# Editing a minibinder against precorrin-2 dehydrogenase

The target is precorrin-2 dehydrogenase from Eubacteriales, possibly one domain of it: MGAYFPIFINMEGKQVQVFGGGTIAGRRISVLLEFGARICVTAPEISEDLKELAEREANLTLEYRTFRPGELQEADMVLAATDDKNVNDMIYRECRHKGILVNVASDKEKCDFYFPGIAREGEITVGITAGGVNHRKAAQVTADIQKLLKSQEGEDL

The starting binder has 79 residues: RRRFLALTAEQLVRLIRRIREILRSHSGADFRVRLDADPDDDGRRFYVRFSSPDSDLAVVMQVRARAGLEEVRELLERR

Predicted starting complex, target first:
Amino acid sequence: MGAYFPIFINMEGKQVQVFGGGTIAGRRISVLLEFGARICVTAPEISEDLKELAEREANLTLEYRTFRPGELQEADMVLAATDDKNVNDMIYRECRHKGILVNVASDKEKCDFYFPGIAREGEITVGITAGGVNHRKAAQVTADIQKLLKSQEGEDL
Amino acid sequence: RRRFLALTAEQLVRLIRRIREILRSHSGADFRVRLDADPDDDGRRFYVRFSSPDSDLAVVMQVRARAGLEEVRELLERR
Repeated sequence: MGAYFPIFINMEGKQVQVFGGGTIAGRRISVLLEFGARICVTAPEISEDLKELAEREANLTLEYRTFRPGELQEADMVLAATDDKNVNDMIYRECRHKGILVNVASDKEKCDFYFPGIAREGEITVGITAGGVNHRKAAQVTADIQKLLKSQEGEDL
Repeated sequence: RRRFLALTAEQLVRLIRRIREILRSHSGADFRVRLDADPDDDGRRFYVRFSSPDSDLAVVMQVRARAGLEEVRELLERR
């Protein structure tokens, strides 16, 4: 089992390659955009929600195609979230070879990083994990912390 | 009056204590708090880590406060 060190990373201007245009990719993309990442989504088919998001977000671009072995060059991070396990494995192996951080959405053992629960209000940012594997507990804690942060907005604090 | 201005030391300590309470309610454990601050800020950007050997929960918070690091540590110890 890996040791997952909780740190804050400045995502402003980081290059993130996302392979897959479905719901899992969409959730991750929305979070990363909030933190200023530059994201390219590559998938043969991309959801309407992502297409609409790309119209509004200058940091989000779309490429309608499959992964091409060898294409990863300048990415700081990769999210492999395609429907094809073999494609995800090829992406993973190329990332490992090139020293690129990768999260394979369907395989927790092939993740160099996790997406924490995020509670955010103004300039306060809180990241929550539960061992990297108990997403329900992390989500419950995140919701309570988010509620706490919102109750302090407009309070005498 | 803007809600998102830097916190006072007292406000930061209160926030830290409330997060510890939330963590205890979900885990039954008391969480240790580790504070660091940005050395280039006048104690303005705090990094707060919550952990316990008895829980798999881990929490990190980034927050701005008009406070010294030792001032906040002393206030946390007062209860």

The binder's strand 3 pairs with a target strand through backbone hydrogen bonds at Thr125, Gly127 and Thr129, beside a target loop carrying Pro6, Ile7 and Phe8. The binder's helix 1 lies against the target helix that includes Lys137 to Leu149. Edited residues are always the binder's, and those numbered above 100 are the target's.

All structures and outcomes here are computed predictions about the interface, and none is measured. Each mutant is compared with the template, the best design so far.

## The loops and the paired strand

Mutant 1 is Arg1Met + Phe4Tyr + Gln11Asn + Asp56Tyr. Arg1 has no lasting contact, Phe4 rests on Glu121, Gly122 and Glu153, and Gln11 grazes Asp156. Asp56 touches Ala130, bonds to the Gly131 backbone and forms a salt bridge with Lys137. What follows from replacing them?

Result: Predicted binding is about the same, and the template stays. Tyr56 gives up the salt bridge and backbone bond but lies along Ala130, Val133 and Lys137 and hydrogen-bonds to Asn134. Tyr4 only brushes Glu123, while Asn11 settles on Asp156. The exchanges may cancel out.

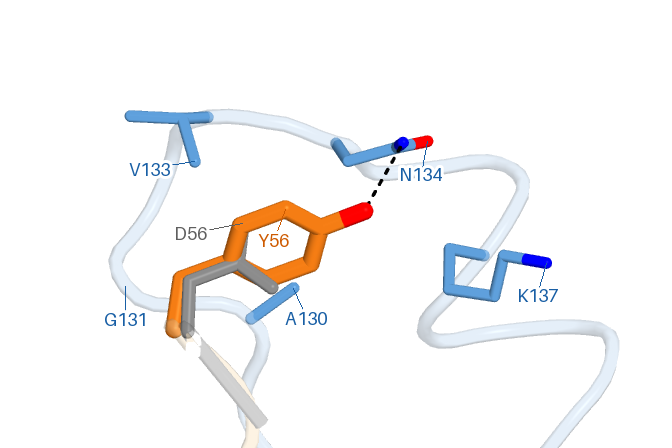
Asp56Tyr near target Ala130, Gly131, Val133, Asn134 and Lys137, with the old side chain gray, the new one orange and target residues blue. The close-ups each come from a single predicted structure, whose polar contacts are dashed; the description keeps to bonds found in a majority of the models.

Mutant 2 is Arg3Tyr + Arg49Leu + Val60Leu + Gln62Arg. Arg3 skims Glu153 and Arg49 is free of the target. Val60 sits on target Pro6, Phe8 and Gly127, and Gln62 on Phe8. How does it compare?

Result: It outperforms the template in silico and replaces it, carrying all four edits forward. Leu60 now also reaches target Ile7, Leu49 grazes Pro6, and Arg62 stays on Phe8. The strand pairing holds, though Asp56 loses its salt bridge. Fuller coverage of this nonpolar loop is a plausible cause, but no edit is isolated.

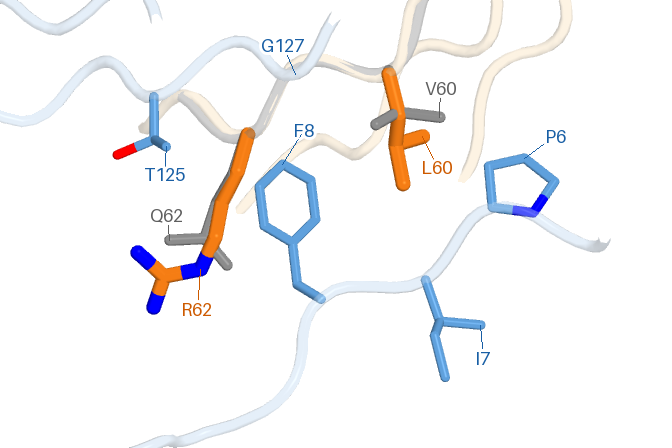
Val60Leu and Gln62Arg with target Pro6, Ile7, Phe8, Thr125 and Gly127.

Mutant 3 is Arg2Pro + Phe4Asp. Arg2 has no regular partner, and Phe4 now leans on Leu157. What does trading a ring for an acid do?

Result: The prediction hardly moves, and neither edit is kept. Asp4 lies near the like-charged Glu123, while Pro2 meets Glu153 and Tyr3 gains Leu149 and a backbone bond to Glu123. The loop seems able to rearrange.

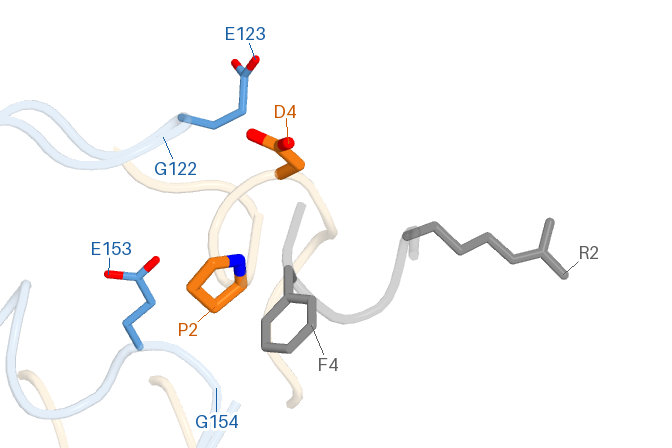
Phe4Asp and Arg2Pro near target Gly122, Glu123, Glu153 and Gly154, with the old binder laid onto the new pose.

## Helix 1 and the binder's sheet

Mutant 4 is Gln11Arg + Ile22Leu + Met61Lys + Arg62Ala. Gln11 touches Leu157, Ile22 nestles against Asp144, Ile145 and Leu148, Met61 covers Ile124 and Val126, and Arg62 lies on target Phe8. How does the interface respond?

Result: The predicted loss is large, and the mutant is dropped. Arg11 gains salt bridges to Glu155 and Asp156, but Leu22 loses Leu148, and Lys61 brings a charge against Ile124 and Val126. Ala62 still touches Phe8. Burying lysine among nonpolar groups is costly in general, making it a likely, unproven culprit.

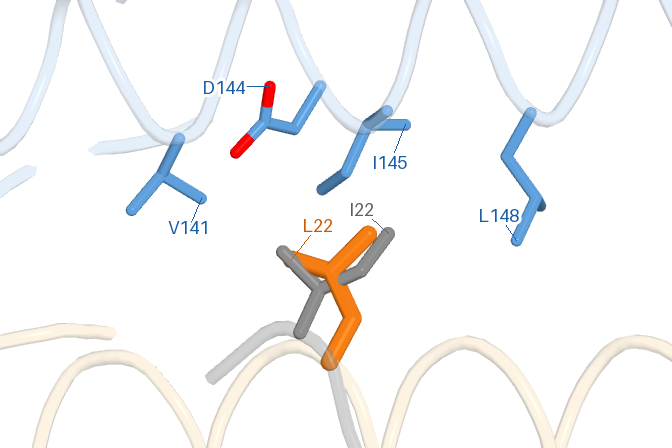
Ile22Leu beside target Val141, Asp144, Ile145 and Leu148.

Mutant 5 is Phe46Val + Val63Thr. Phe46 makes no steady contact, and Val63 rests on Ile124. What does a hydroxyl do here?

Result: The mutant is level with the template in silico and is set aside. Thr63 still meets Ile124, probably because threonine shares valine's branched shape. Val46 stays clear of the target.

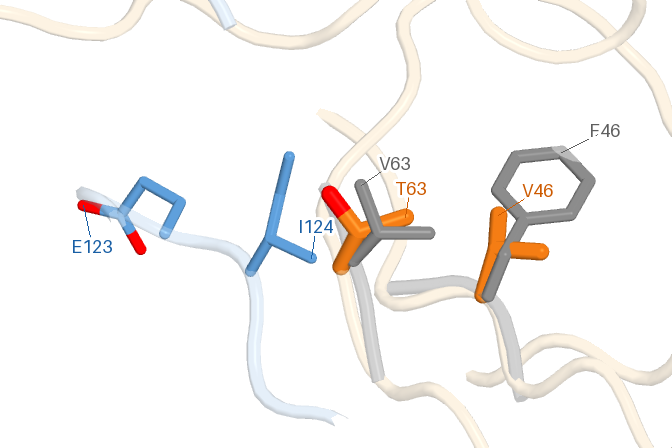
Val63Thr and Phe46Val, with target Glu123 and Ile124.

Mutant 6 is Phe4His + Ile22Val + His26Tyr + Arg62Ile. Phe4 contacts Leu157, Ile22 the Asp144 to Leu148 stretch, and Arg62 target Phe8. His26 lies on Gln140 and Val141, with hydrogen bonds to Asp144 and, through backbone, Lys137. Which way does the prediction go?

Result: The mutant is predicted to bind more weakly and is discarded. Val22 only skims the target helix, and binder Leu15 loses Leu148. Tyr26 keeps the Asp144 bond but not the one to Lys137, Ile62 stays on Phe8, and His4 grazes Gly122 and Glu123. Looser helix packing may outweigh new polar contacts elsewhere, including Asp56's restored salt bridge.

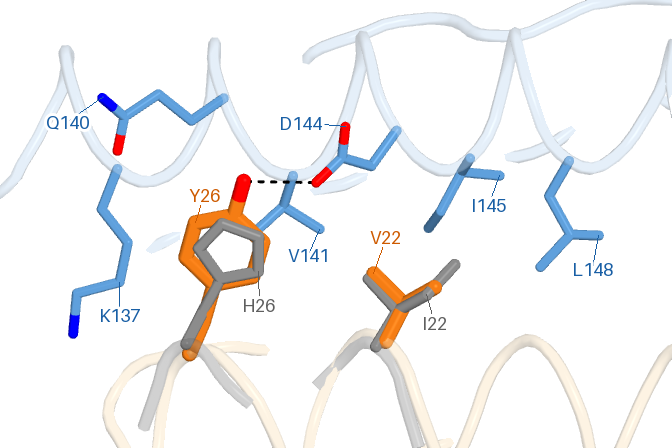
His26Tyr and Ile22Val against target Lys137, Gln140, Val141, Asp144, Ile145 and Leu148.

Mutant 7 is Tyr47Asp + Arg78Ala. Tyr47, on strand 2, touches target Phe8, while Arg78 is off the interface. How much does the ring matter?

Result: Predicted binding is essentially unchanged, so the template stands. Asp47 also touches Phe8, suggesting that this contact needs no aromatic partner.

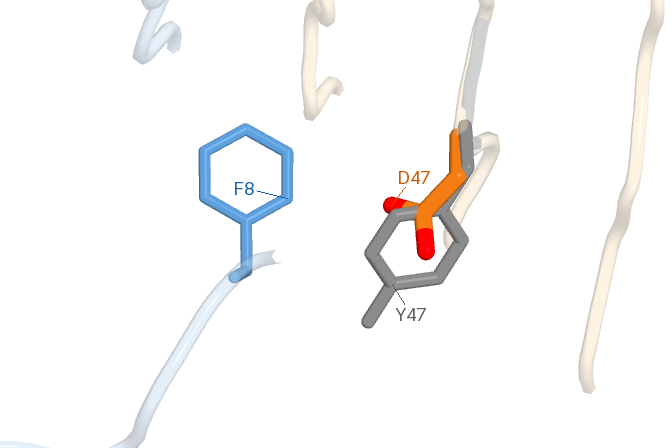
Tyr47Asp next to target Phe8.

Mutant 8 is Ile19Trp + His26Phe. Ile19 lightly touches Ile145 and Leu148, and His26 bonds to Asp144 and Lys137. What happens with two aromatic replacements?

Result: It underperforms badly in silico and is rejected. The complex cannot be placed with confidence, so its contacts are unknown. Tryptophan may crowd the helices, and phenylalanine has no side-chain donor for Asp144; either could contribute.

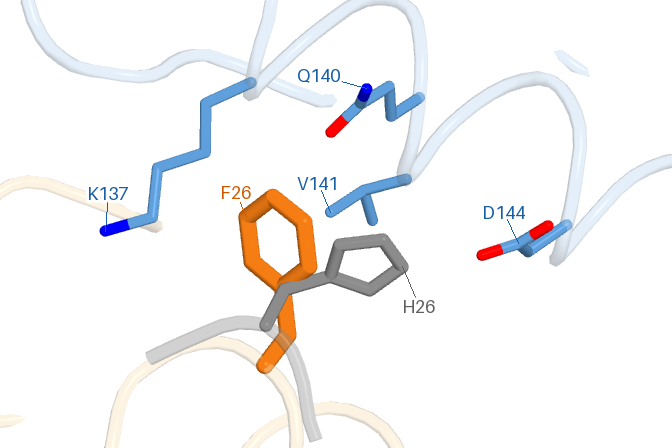
His26Phe with target Lys137, Gln140, Val141 and Asp144.

Mutant 9 is Arg18Lys + Leu49Gly + Met61Glu + Arg62Glu. Arg18 lies on Leu148 and Met61 on Ile124 and Val126, while Leu49 grazes target Pro6 and Arg62 covers Phe8. How does this set fare?

Result: A large loss is predicted, with no reliable binding position, and nothing is kept. Position 61 again receives a charge where it faced nonpolar residues. Glycine may also destabilize strand 2, so the cause remains uncertain.

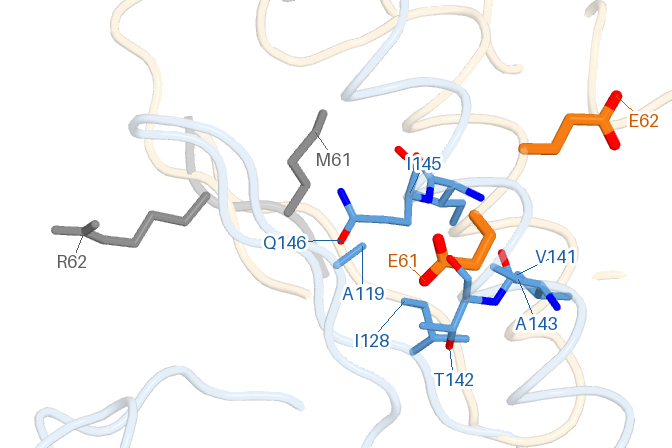
Met61Glu and Arg62Glu, with the mutant laid onto the template's pose and target residues including Ile128, Val141, Thr142 and Ile145.

Mutant 10 is Arg18Gly + Leu60Phe + Arg62Gln + Arg64Ser. Arg18 contacts Leu148, and Arg64 just reaches Glu123. Leu60 spans target Pro6, Ile7 and Phe8, with Arg62 also on Phe8. What is the net effect?

Result: The mutant underperforms in silico, and the template remains. Phe60 loses Ile7, Gly18 hardly reaches Leu148, and Asp56 leaves Ala130. Gln62 stays on Phe8 and Ser64 rests on Glu123. The rigid ring may fit less well than leucine, and glycine tends to weaken helices.

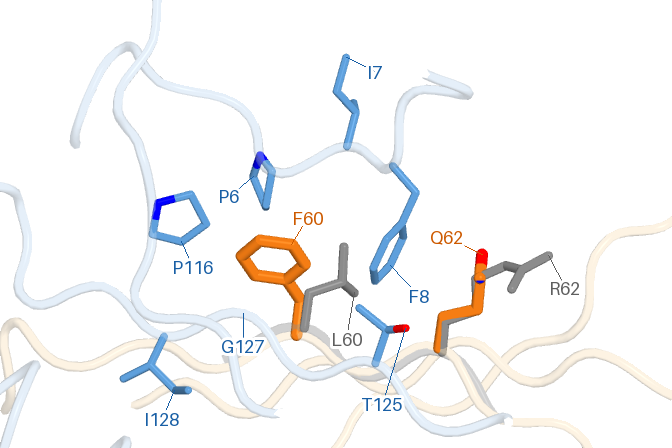
Leu60Phe and Arg62Gln amid target Pro6, Ile7, Phe8, Thr125 and Gly127.

## Around target Pro6 and Leu148

Mutant 11 is Phe4Asp + Asp56Pro + Ala58Val + Met61Leu. Phe4 touches Leu157, Asp56 touches Ala130 and Val133, and Met61 touches Ile124 and Val126. Ala58 contributes only a backbone bond to Thr129. Where does this leave the design?

Result: There is no clear predicted change, and the edits are not adopted. Val58 reaches target Pro6 and Pro56 keeps its neighbours, but Leu61 makes only light contact, Asp4 disengages, and binder Leu15 loses Leu149. Gains and losses may offset each other.

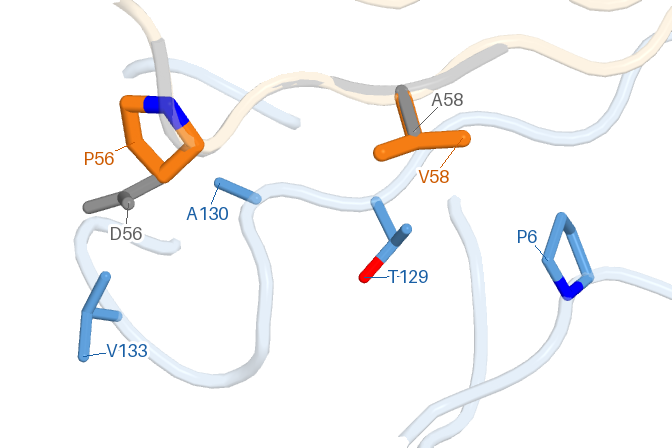
Asp56Pro and Ala58Val by target Pro6, Thr129, Ala130 and Val133.

Mutant 12 is Arg14Gln + Arg18Leu. Arg14 brushes Gln152, and Arg18 rests on Leu148. What does removing these charges do?

Result: The two designs tie in silico, so the template is retained. Gln14 has no steady partner, and Leu18 takes over the Leu148 contact, which evidently needs no positive charge.

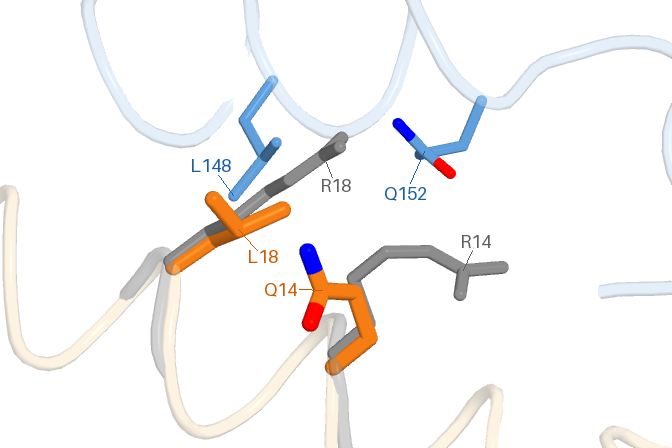
Arg18Leu and Arg14Gln near target Leu148 and Gln152.

Mutant 13 is Arg1Ser + Ala58Val. Arg1 is away from the target, and Ala58 pairs with Thr129 through its backbone. How does this pair perform?

Result: It is predicted to bind more tightly and becomes the template, with both edits kept. Val58 adds contact with target Pro6 while keeping the backbone bond, and Asp56 regains its salt bridge to Lys137. Ser1 has no steady contact, so valine, which also suits strands, is the likelier contributor. Its benefit may have been masked in mutant 11.

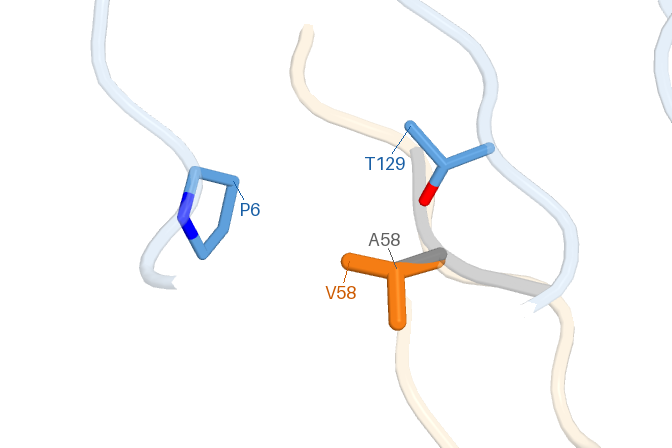
Ala58Val with target Pro6 and Thr129.

Mutant 14 is Leu15Glu + Leu60Phe. Leu15 sits against Leu148 and Leu149, and Leu60 against target Pro6, Ile7 and Phe8. What do an acid and a ring bring?

Result: This is a predicted loss, and it is not carried forward. Glu15 only grazes the two leucines, which offer its charge no partner. Phe60 keeps its contacts, but Val58 loses Pro6, perhaps displaced by the ring. Arg18 gains a hydrogen bond to Ser151. Both mutants with Phe60 fall behind, though neither tests it alone.

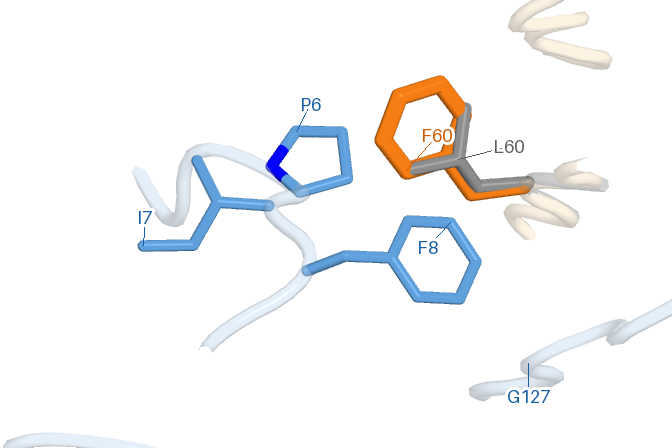
Leu60Phe over target Pro6, Ile7, Phe8 and Gly127.

## The N-terminal loop and the sheet's side chains

Mutant 15 is Arg2Pro + Gln11Glu. Neither old residue holds a steady contact in this template. Does changing them register?

Result: The prediction stays flat, and so the template is unchanged. Pro2 remains unengaged and Glu11 just brushes Asp156, leaving the interface much as it was.

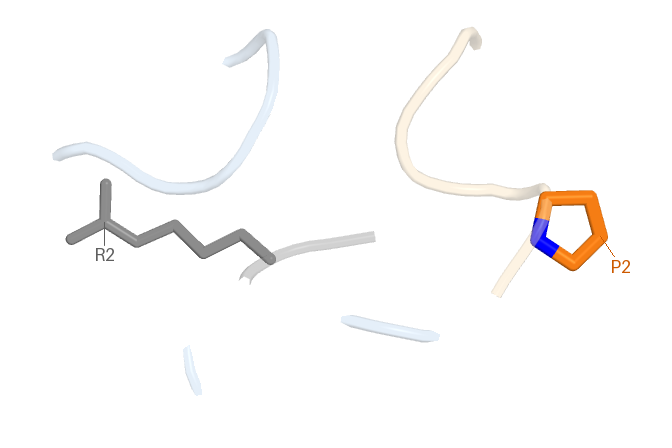
Arg2Pro, with the old binder laid onto the new pose and no target residue near enough to draw.

Mutant 16 is Arg2Trp + Val59Leu. Arg2 has no partner, and Val59 rests on Ile128. What comes of enlarging both?

Result: Predicted binding is comparable, and the edits are left behind. Trp2 lies on Leu149, Glu153 and Gly154 and bonds to the target backbone, binder Ser1 engages too, and Leu59 extends to Val126 and Ile145. These added contacts do not explain the lack of gain.

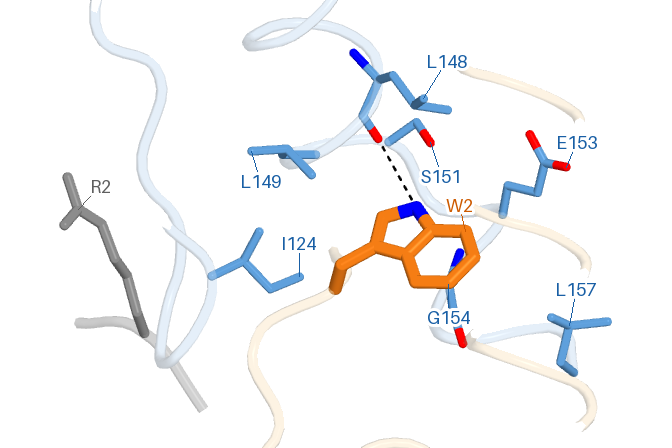
Arg2Trp near target Leu148, Leu149, Glu153 and Gly154, with the old binder laid onto the new pose.

Mutant 17 is Phe4Asp + Arg34Thr. Phe4 now contacts Ile124 and Gln152, while Arg34, on strand 1, is outside the interface. How does aspartate fare in this setting?

Result: It matches the template in silico and is not kept. Asp4 only skims Gly122 and Glu123. Phe4's partners shift between templates, which suggests a mobile residue that contributes little.

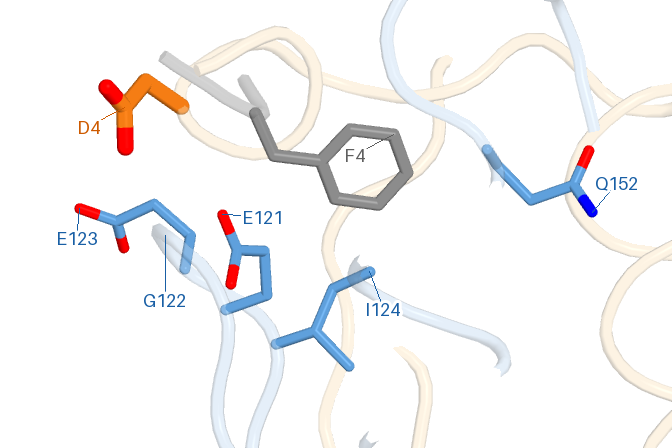
Phe4Asp among target Glu121, Gly122, Glu123, Ile124 and Gln152.

Mutant 18 is Tyr3Ser + Tyr47Val. Tyr3 touches Leu157, and Tyr47 touches target Phe8. What is the effect of removing both rings?

Result: No real difference is predicted, and the template holds. Ser3 lets go and Val47 only grazes Phe8, while binder Leu49 settles onto Pro6. Both rings seem dispensable, hinting that mutant 2 owed its gain to its other edits.

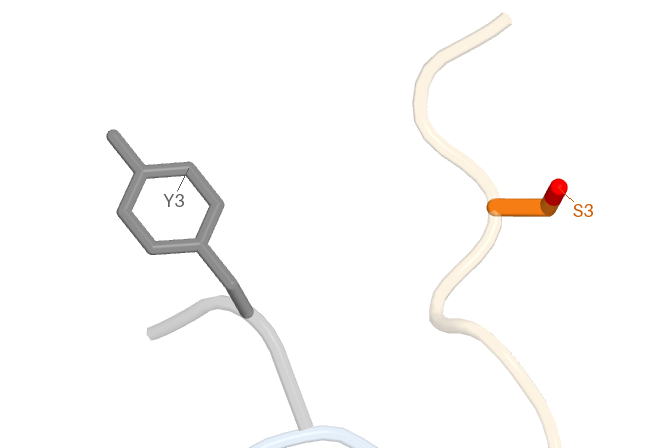
Tyr3Ser, with the old binder laid onto the new pose and no target residue within drawing range.

Mutant 19 is Arg18Ser + Met61Ala. Arg18 contacts Leu148, and Met61 contacts Ile124 and Val126. What do smaller side chains do here?

Result: Predicted binding is about equal, and the template is kept. Ser18 still touches Leu148, and Ala61 keeps Val126 but loses Ile124. With leucine also tolerated at 61, charge looks a likelier problem than size in mutants 4 and 9.

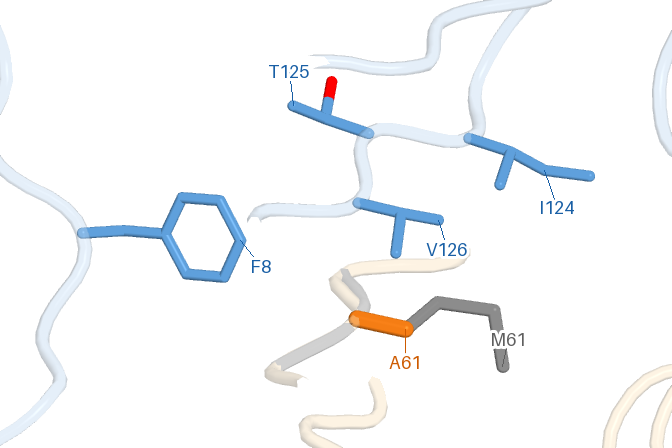
Met61Ala beside target Phe8, Ile124, Thr125 and Val126.

## The whole interface

The best design is mutant 13, which differs from the start by Arg1Ser + Arg3Tyr + Arg49Leu + Ala58Val + Val60Leu + Gln62Arg. Its interface is confidently modelled, and it is predicted to bind more tightly than the starting binder.

Its sequence is: SRYFLALTAEQLVRLIRRIREILRSHSGADFRVRLDADPDDDGRRFYVLFSSPDSDLVVLMRVRARAGLEEVRELLERR

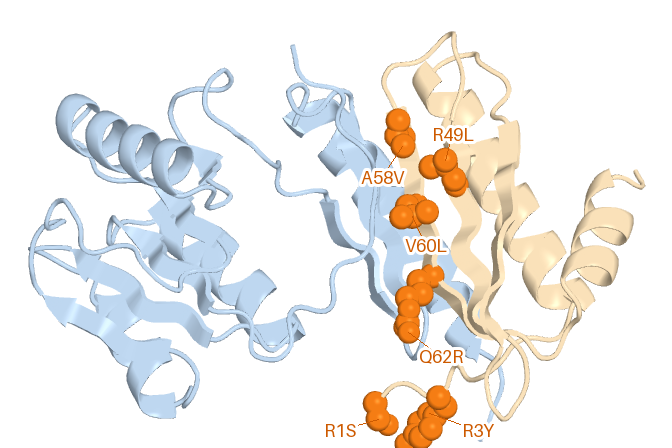
The whole complex, with the target pale blue, the binder pale orange and side chains that differ from the start as orange spheres.

The predictions favor a binder that pairs strand 3 with target Thr125 to Thr129 and covers the nonpolar surfaces on both faces. Toward target Pro6, Ile7 and Phe8, they favor valine at binder position 58 and leucine at 60, with arginine at 62 lying on Phe8. On the other face, the best design keeps Leu57, Val59, Met61 and Val63, and position 61 tolerates leucine or alanine.

On helix 1, the predictions favor keeping Leu15 and Ile22 against the target's Ile145, Leu148 and Leu149 patch, and His26 bonded to Asp144. The N-terminal loop and binder positions 11, 14, 18, 47 and 56 accept varied side chains, and extra contacts there bring no clear predicted gain.

The changes to avoid, each seen only alongside other edits, are charge at 15 or 61, phenylalanine at 60, glycine at 18 or 49, tryptophan at 19, and the replacements tried for Ile22 and His26.